The target is a DUF961 domain-containing protein from Bacilli. Its binding site is mostly strand, with some adjoining loop, and mixes aromatic, aliphatic and charged side chains. The binder is an 84-residue minibinder.

Target sequence: MKYKLNLNNLLSTATEPTTKFIYENGEKTEKISGYAYRLLDLEFGEPVIVVLPKLKEIPVSTYVNVVNAIGTPYKNQNGAVLMSIKADDIRKAN

Starting binder: NKLEKLSKEGADNLLAIGKKALSGFKGVDVDEDLDGETPIFVVMYSKPLSEKQKKEIADIIEKIVSKYLVSFDIVFAFNATIID

Every structure and binding effect described here is computed, not measured. Each variant is compared with the parent sequence, meaning the best design so far.

## Variant 1: V75L

Binder V75, in strand 3, rests against target V81. The V75L variant is predicted to bind more tightly than the parent sequence. Leucine keeps that contact and reaches target P73 and L82, so the longer side chain probably fills this nonpolar patch better. Although binder L34 loses its packing and binder Y45 its hydrogen bond, V75L is carried forward.

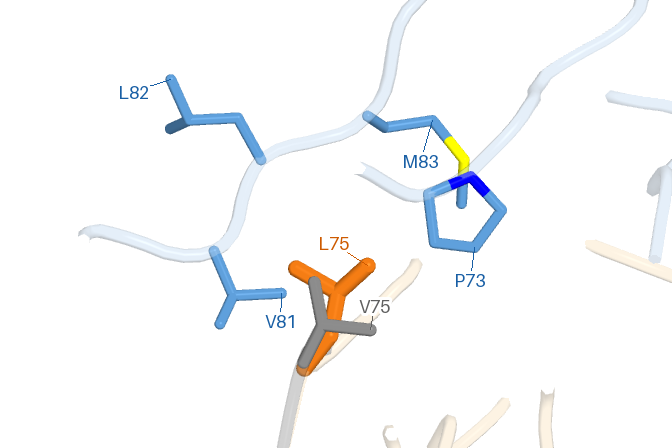
V75L beside target P73, V81, L82 and M83, with the old side chain gray, the new one orange and target residues blue. Here and below, any dashes link polar atoms that lie close in one sampled model; the text goes by what most predictions agree on, which may be fewer bonds.

## Variant 2: F78P

Binder F78, in strand 3, touches target L7, D41, F44, E46 and V48. For F78P, the computed verdict is neutral, and the parent sequence stays. Proline retains only target F44, and the contacts do not explain why shedding so much packing is tolerated.

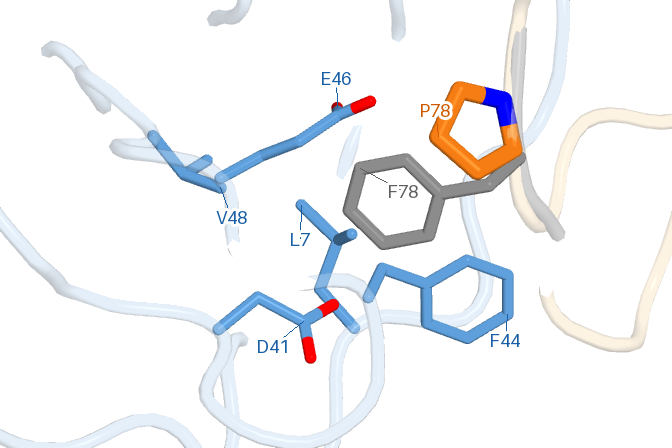
F78P with target L7, D41, F44, E46 and V48.

## Variant 3: Y45F+N79D

Binder Y45, in strand 2, lies against target F44. Binder N79, in a loop, touches target N6 and F44 and hydrogen-bonds to the N6 backbone. In the modelled complex, Y45F+N79D binds far less favorably than the parent sequence and is dropped. No reliable pose emerges, so the new contacts are unknown. The missing hydroxyl or the added negative charge could be responsible.

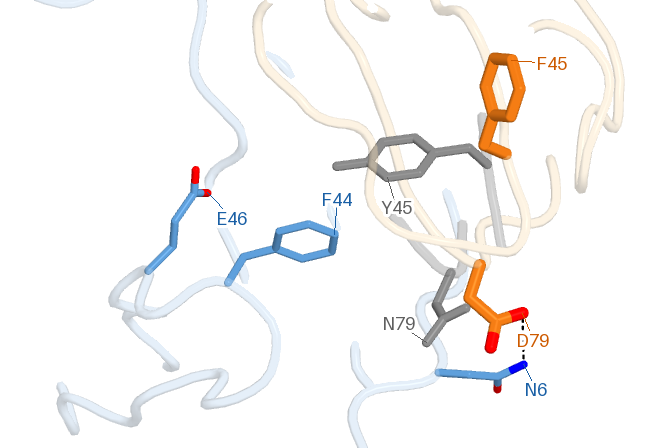
Y45F+N79D with target N6, F44 and E46.

## Variant 4: D29V

Binder D29, in strand 1, leans on target Y3 and hydrogen-bonds to it. No effect on affinity is expected from D29V, which is not kept. Valine only grazes the tyrosine, but binder D31 picks up a hydrogen bond to it, which may compensate.

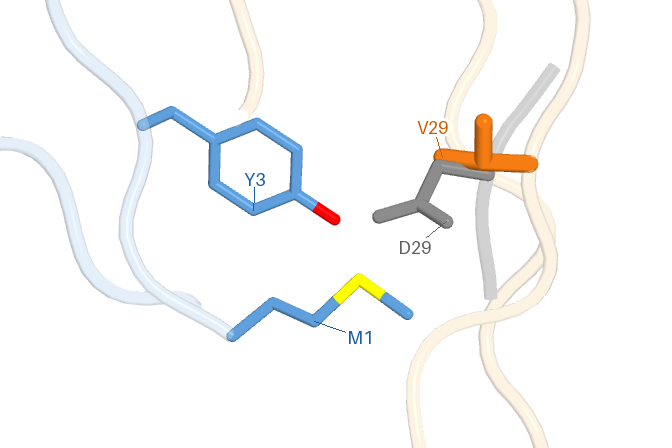
D29V near target M1 and Y3.

## Variant 5: D29S

The same binder aspartate, a partner of target Y3, now becomes serine. With D29S in place, the binder is predicted to match the parent sequence, which stays. Serine's hydroxyl preserves the hydrogen bond, suggesting that the charge is dispensable. Elsewhere, binder D33 gains a salt bridge with target K75.

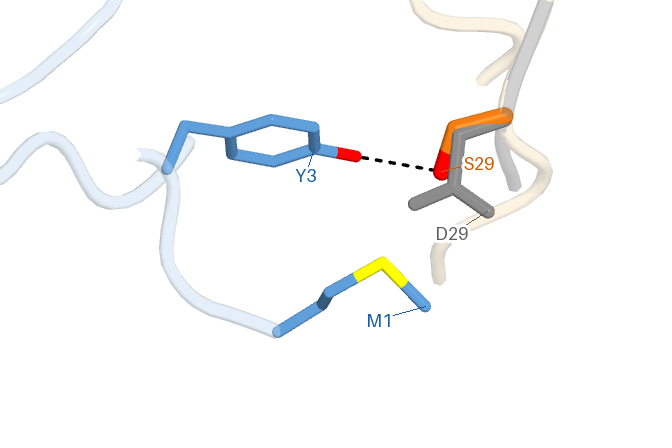
D29S near target M1 and Y3.

## Variant 6: I83L

Binder loop residue I83 pairs its backbone with that of target K2 and contacts target K2, Y3, K4 and I70. The I83L variant is expected to bind about as tightly as the parent sequence and is set aside. Leucine keeps everything except the target K4 contact, probably because it resembles isoleucine in size and hydrophobicity.

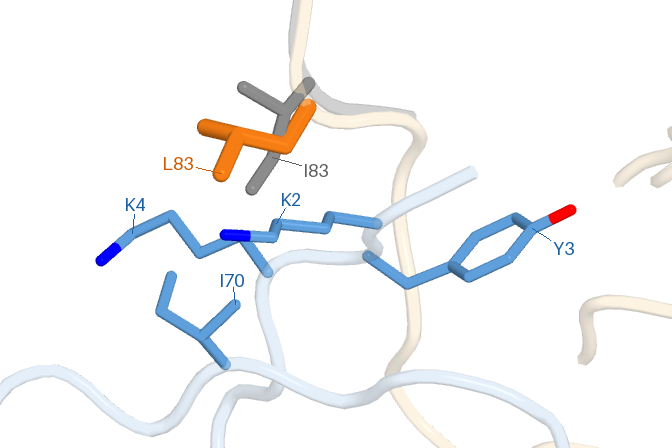
I83L with target K2, Y3, K4 and I70.

## Variant 7: G18L+I82P

Binder G18, in helix 1, has no lasting target contact, while binder I82, in strand 4, meets target Y3. For G18L+I82P, the predicted verdict is strongly favorable, and both edits join the parent sequence.

The leucine stays off the interface, and the proline still meets target Y3. Binder L34 now touches target Y74 and K75, and binder D35 forms a salt bridge with that lysine. Replacing glycine may stabilize the helix, and proline may restrain the backbone in a suitable shape, but neither edit can be credited separately.

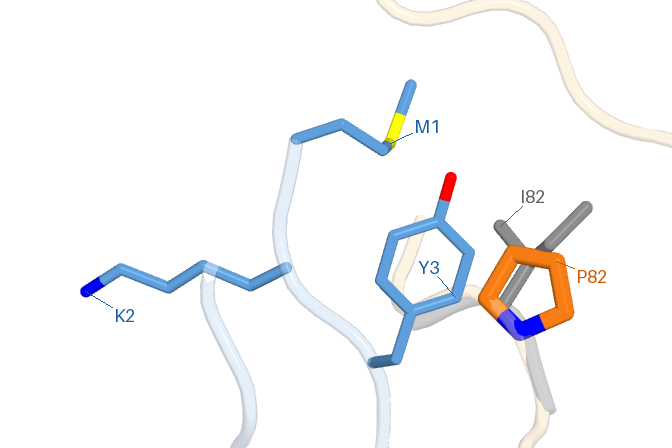
I82P with target M1, K2 and Y3.

## Variant 8: M44W

Binder M44, in strand 2, sits against target Y3. In the modelled complex, M44W binds much less favorably than the parent sequence and is discarded. Tryptophan hardly reaches the tyrosine, and binder D29 loses its hold on it too. The rigid, bulky ring probably cannot fit where flexible methionine does, and new contacts with target M1 and E46 do not appear to compensate.

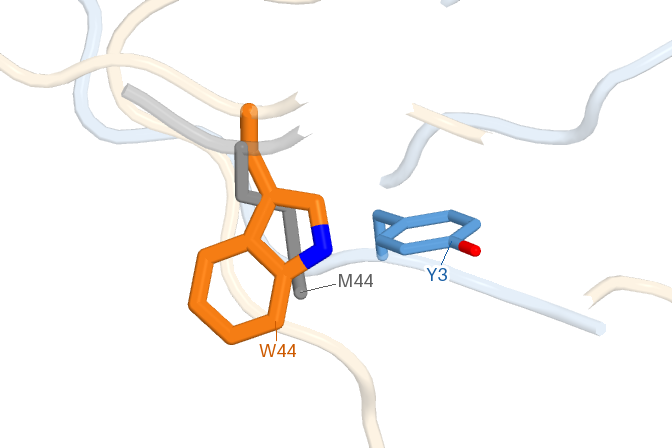
M44W beside target Y3.

## Variant 9: I40F

Binder I40, also in strand 2, contacts target V81. The expected effect of I40F on affinity is negligible, so isoleucine stays. Phenylalanine adds a contact with target P73, which suggests room for a larger nonpolar group but little reward for it.

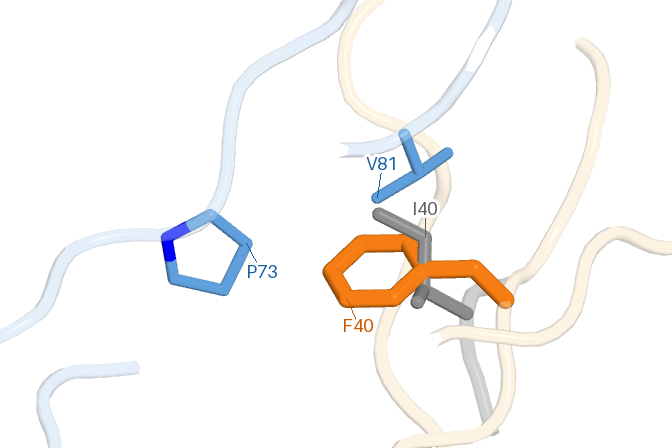
I40F with target P73 and V81.

## Variant 10: D29S

Binder D29 still touches and hydrogen-bonds to target Y3 in a parent sequence that now includes G18L+I82P. With D29S in place, the binder is computed to perform about equally, and the edit is not adopted. Serine maintains both interactions, consistent with a permissive position.

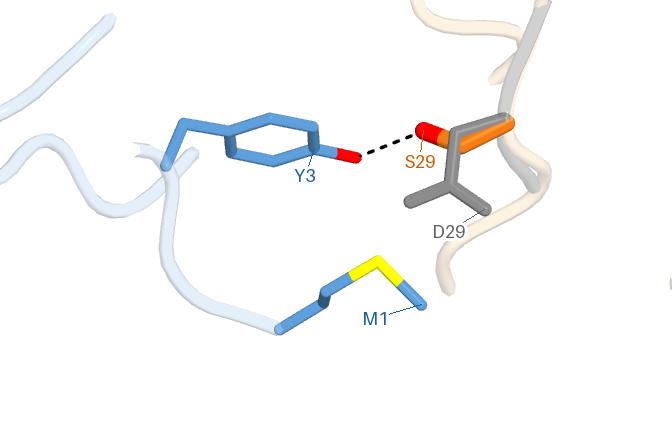
D29S with target M1 and Y3.

## Variant 11: K54I

Binder K54, in helix 2, forms a salt bridge with target E46. The K54I variant is predicted to bind far less tightly than the parent sequence, so lysine stays. Isoleucine makes no persistent target contact, and leaving the glutamate without its positive partner is the likely cost. Binder D35 also loses its salt bridge, and binder F78 parts from target L7 and D41.

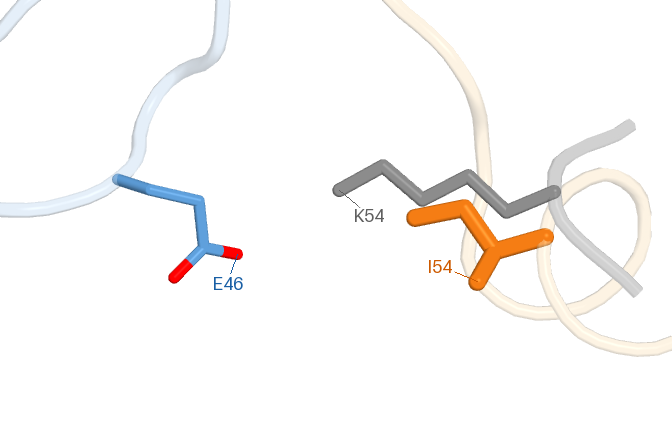
K54I near target E46.

## Variant 12: D73N+P82D

Binder D73, in strand 3, forms a salt bridge with target K75 and touches target V81, while binder P82 rests on target Y3. For D73N+P82D, the computed verdict is unfavorable, and neither edit is kept. Both positions retain their packing, but neutral asparagine cannot form the salt bridge. That loss, the exchange of a rigid proline for a charged residue, or both may explain the result.

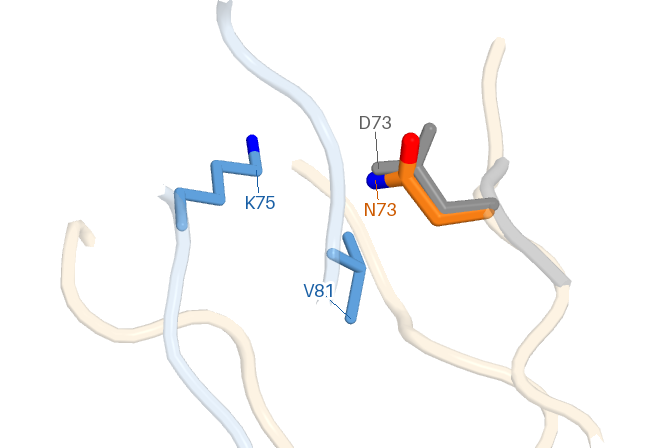
D73N with target K75 and V81.

## Variant 13: E32V

Binder E32, in strand 1, makes no consistent contact with the target. In the modelled complex, E32V binds more favorably than the parent sequence and is carried forward. Valine only brushes target M1 and Y3, but binder D31 takes over from D29 at that tyrosine, and binder D33 settles against target M1. The benefit is probably indirect: branched valine suits strands and may help position its neighbors.

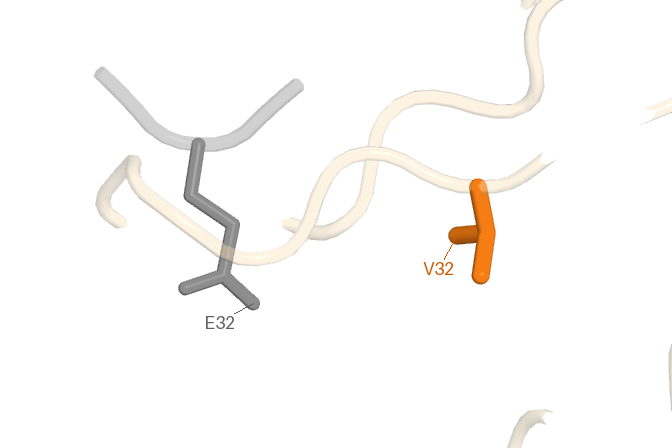
E32V with the old binder overlaid on the new pose and no target residue near enough to draw.

## Variant 14: K47G

Binder K47, in a loop, makes only glancing contact with target F44. No change in affinity is expected from K47G, and the parent sequence stands. Glycine's contact is similarly faint, so the lysine side chain probably contributes little.

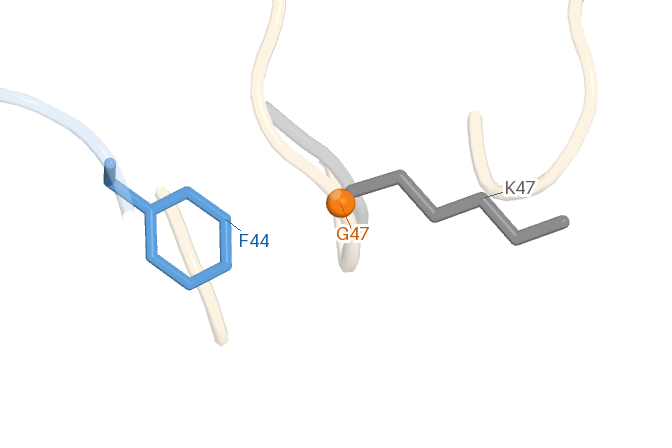
K47G near target F44.

## Variant 15: M44W

Binder M44 still lies against target Y3 now that E32V is present. With M44W in place, the binder is predicted to fall far short of the parent sequence, so methionine stays. Tryptophan again only skims the tyrosine, and this time binder D31 loses its hydrogen bond and packing there. The repeat in a different background supports a poor fit for the large ring.

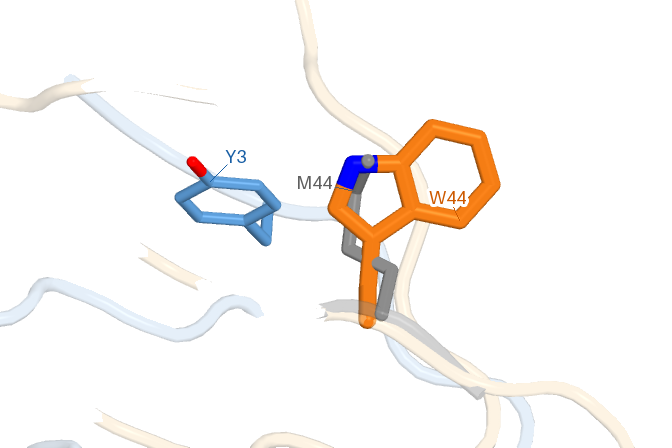
M44W with target Y3.

## Variant 16: Y45R+P48G

Binder Y45 contacts target F44 and hydrogen-bonds to target E46, while binder loop residue P48 lies against target E43 and F44. The Y45R+P48G variant is predicted to bind much less tightly than the parent sequence and is dropped. Arginine finds no stable partner, glycine scarcely reaches the target, and binder N79 loses target F44. Uncovering that aromatic ring is a plausible cause, though the edits' shares cannot be separated.

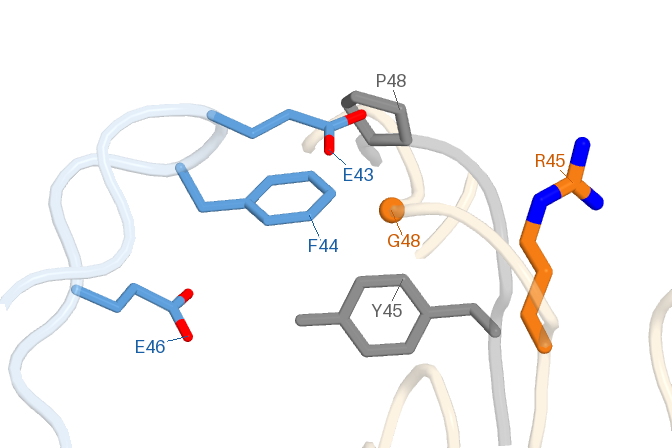
Y45R+P48G with target E43, F44 and E46.

## The resulting design

The best design overall carries G18L+E32V+V75L+I82P. It is predicted to bind far better than the starting binder, with a confidently modelled interface.

Final sequence: NKLEKLSKEGADNLLAILKKALSGFKGVDVDVDLDGETPIFVVMYSKPLSEKQKKEIADIIEKIVSKYLVSFDILFAFNATPID

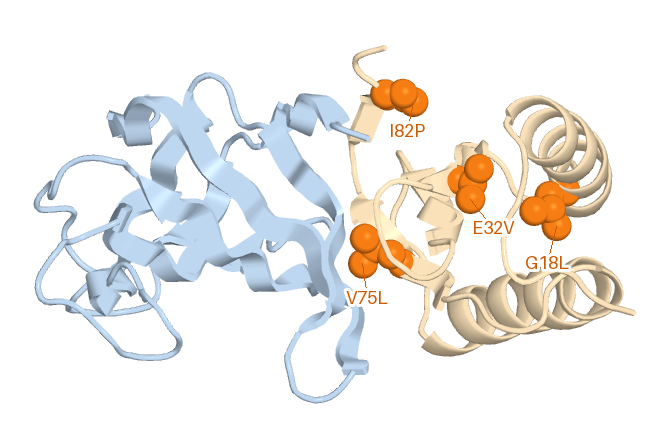
The whole final complex, with the target pale blue, the binder pale orange and side chains that differ from the start as orange spheres.

## What this target wants

The predictions favor a binder whose N79, T81 and I83 pair backbone to backbone with target N6, K4 and K2, flanked by well-fitted nonpolar side chains. Leucine is preferred to valine at binder position 75, against target P73, V81, L82 and M83. Binder D31, V42, M44 and P82 surround target Y3, while binder Y45, P48, F78 and N79 cover target F44. Complementary charges also appear useful, most clearly binder K54 opposite target E46, and possibly binder D73 opposite target K75. Binder V32 and the L18 and P82 pair are favored too, perhaps for shaping the binder itself.

The predictions argue against tryptophan at binder position 44, isoleucine in place of K54, and the pairs Y45F+N79D, Y45R+P48G and, less strongly, D73N+P82D. Binder positions 29, 40, 47, 78 and 83 tolerate the edits tried without improving, so a gained or lost contact is not enough to forecast the computed effect.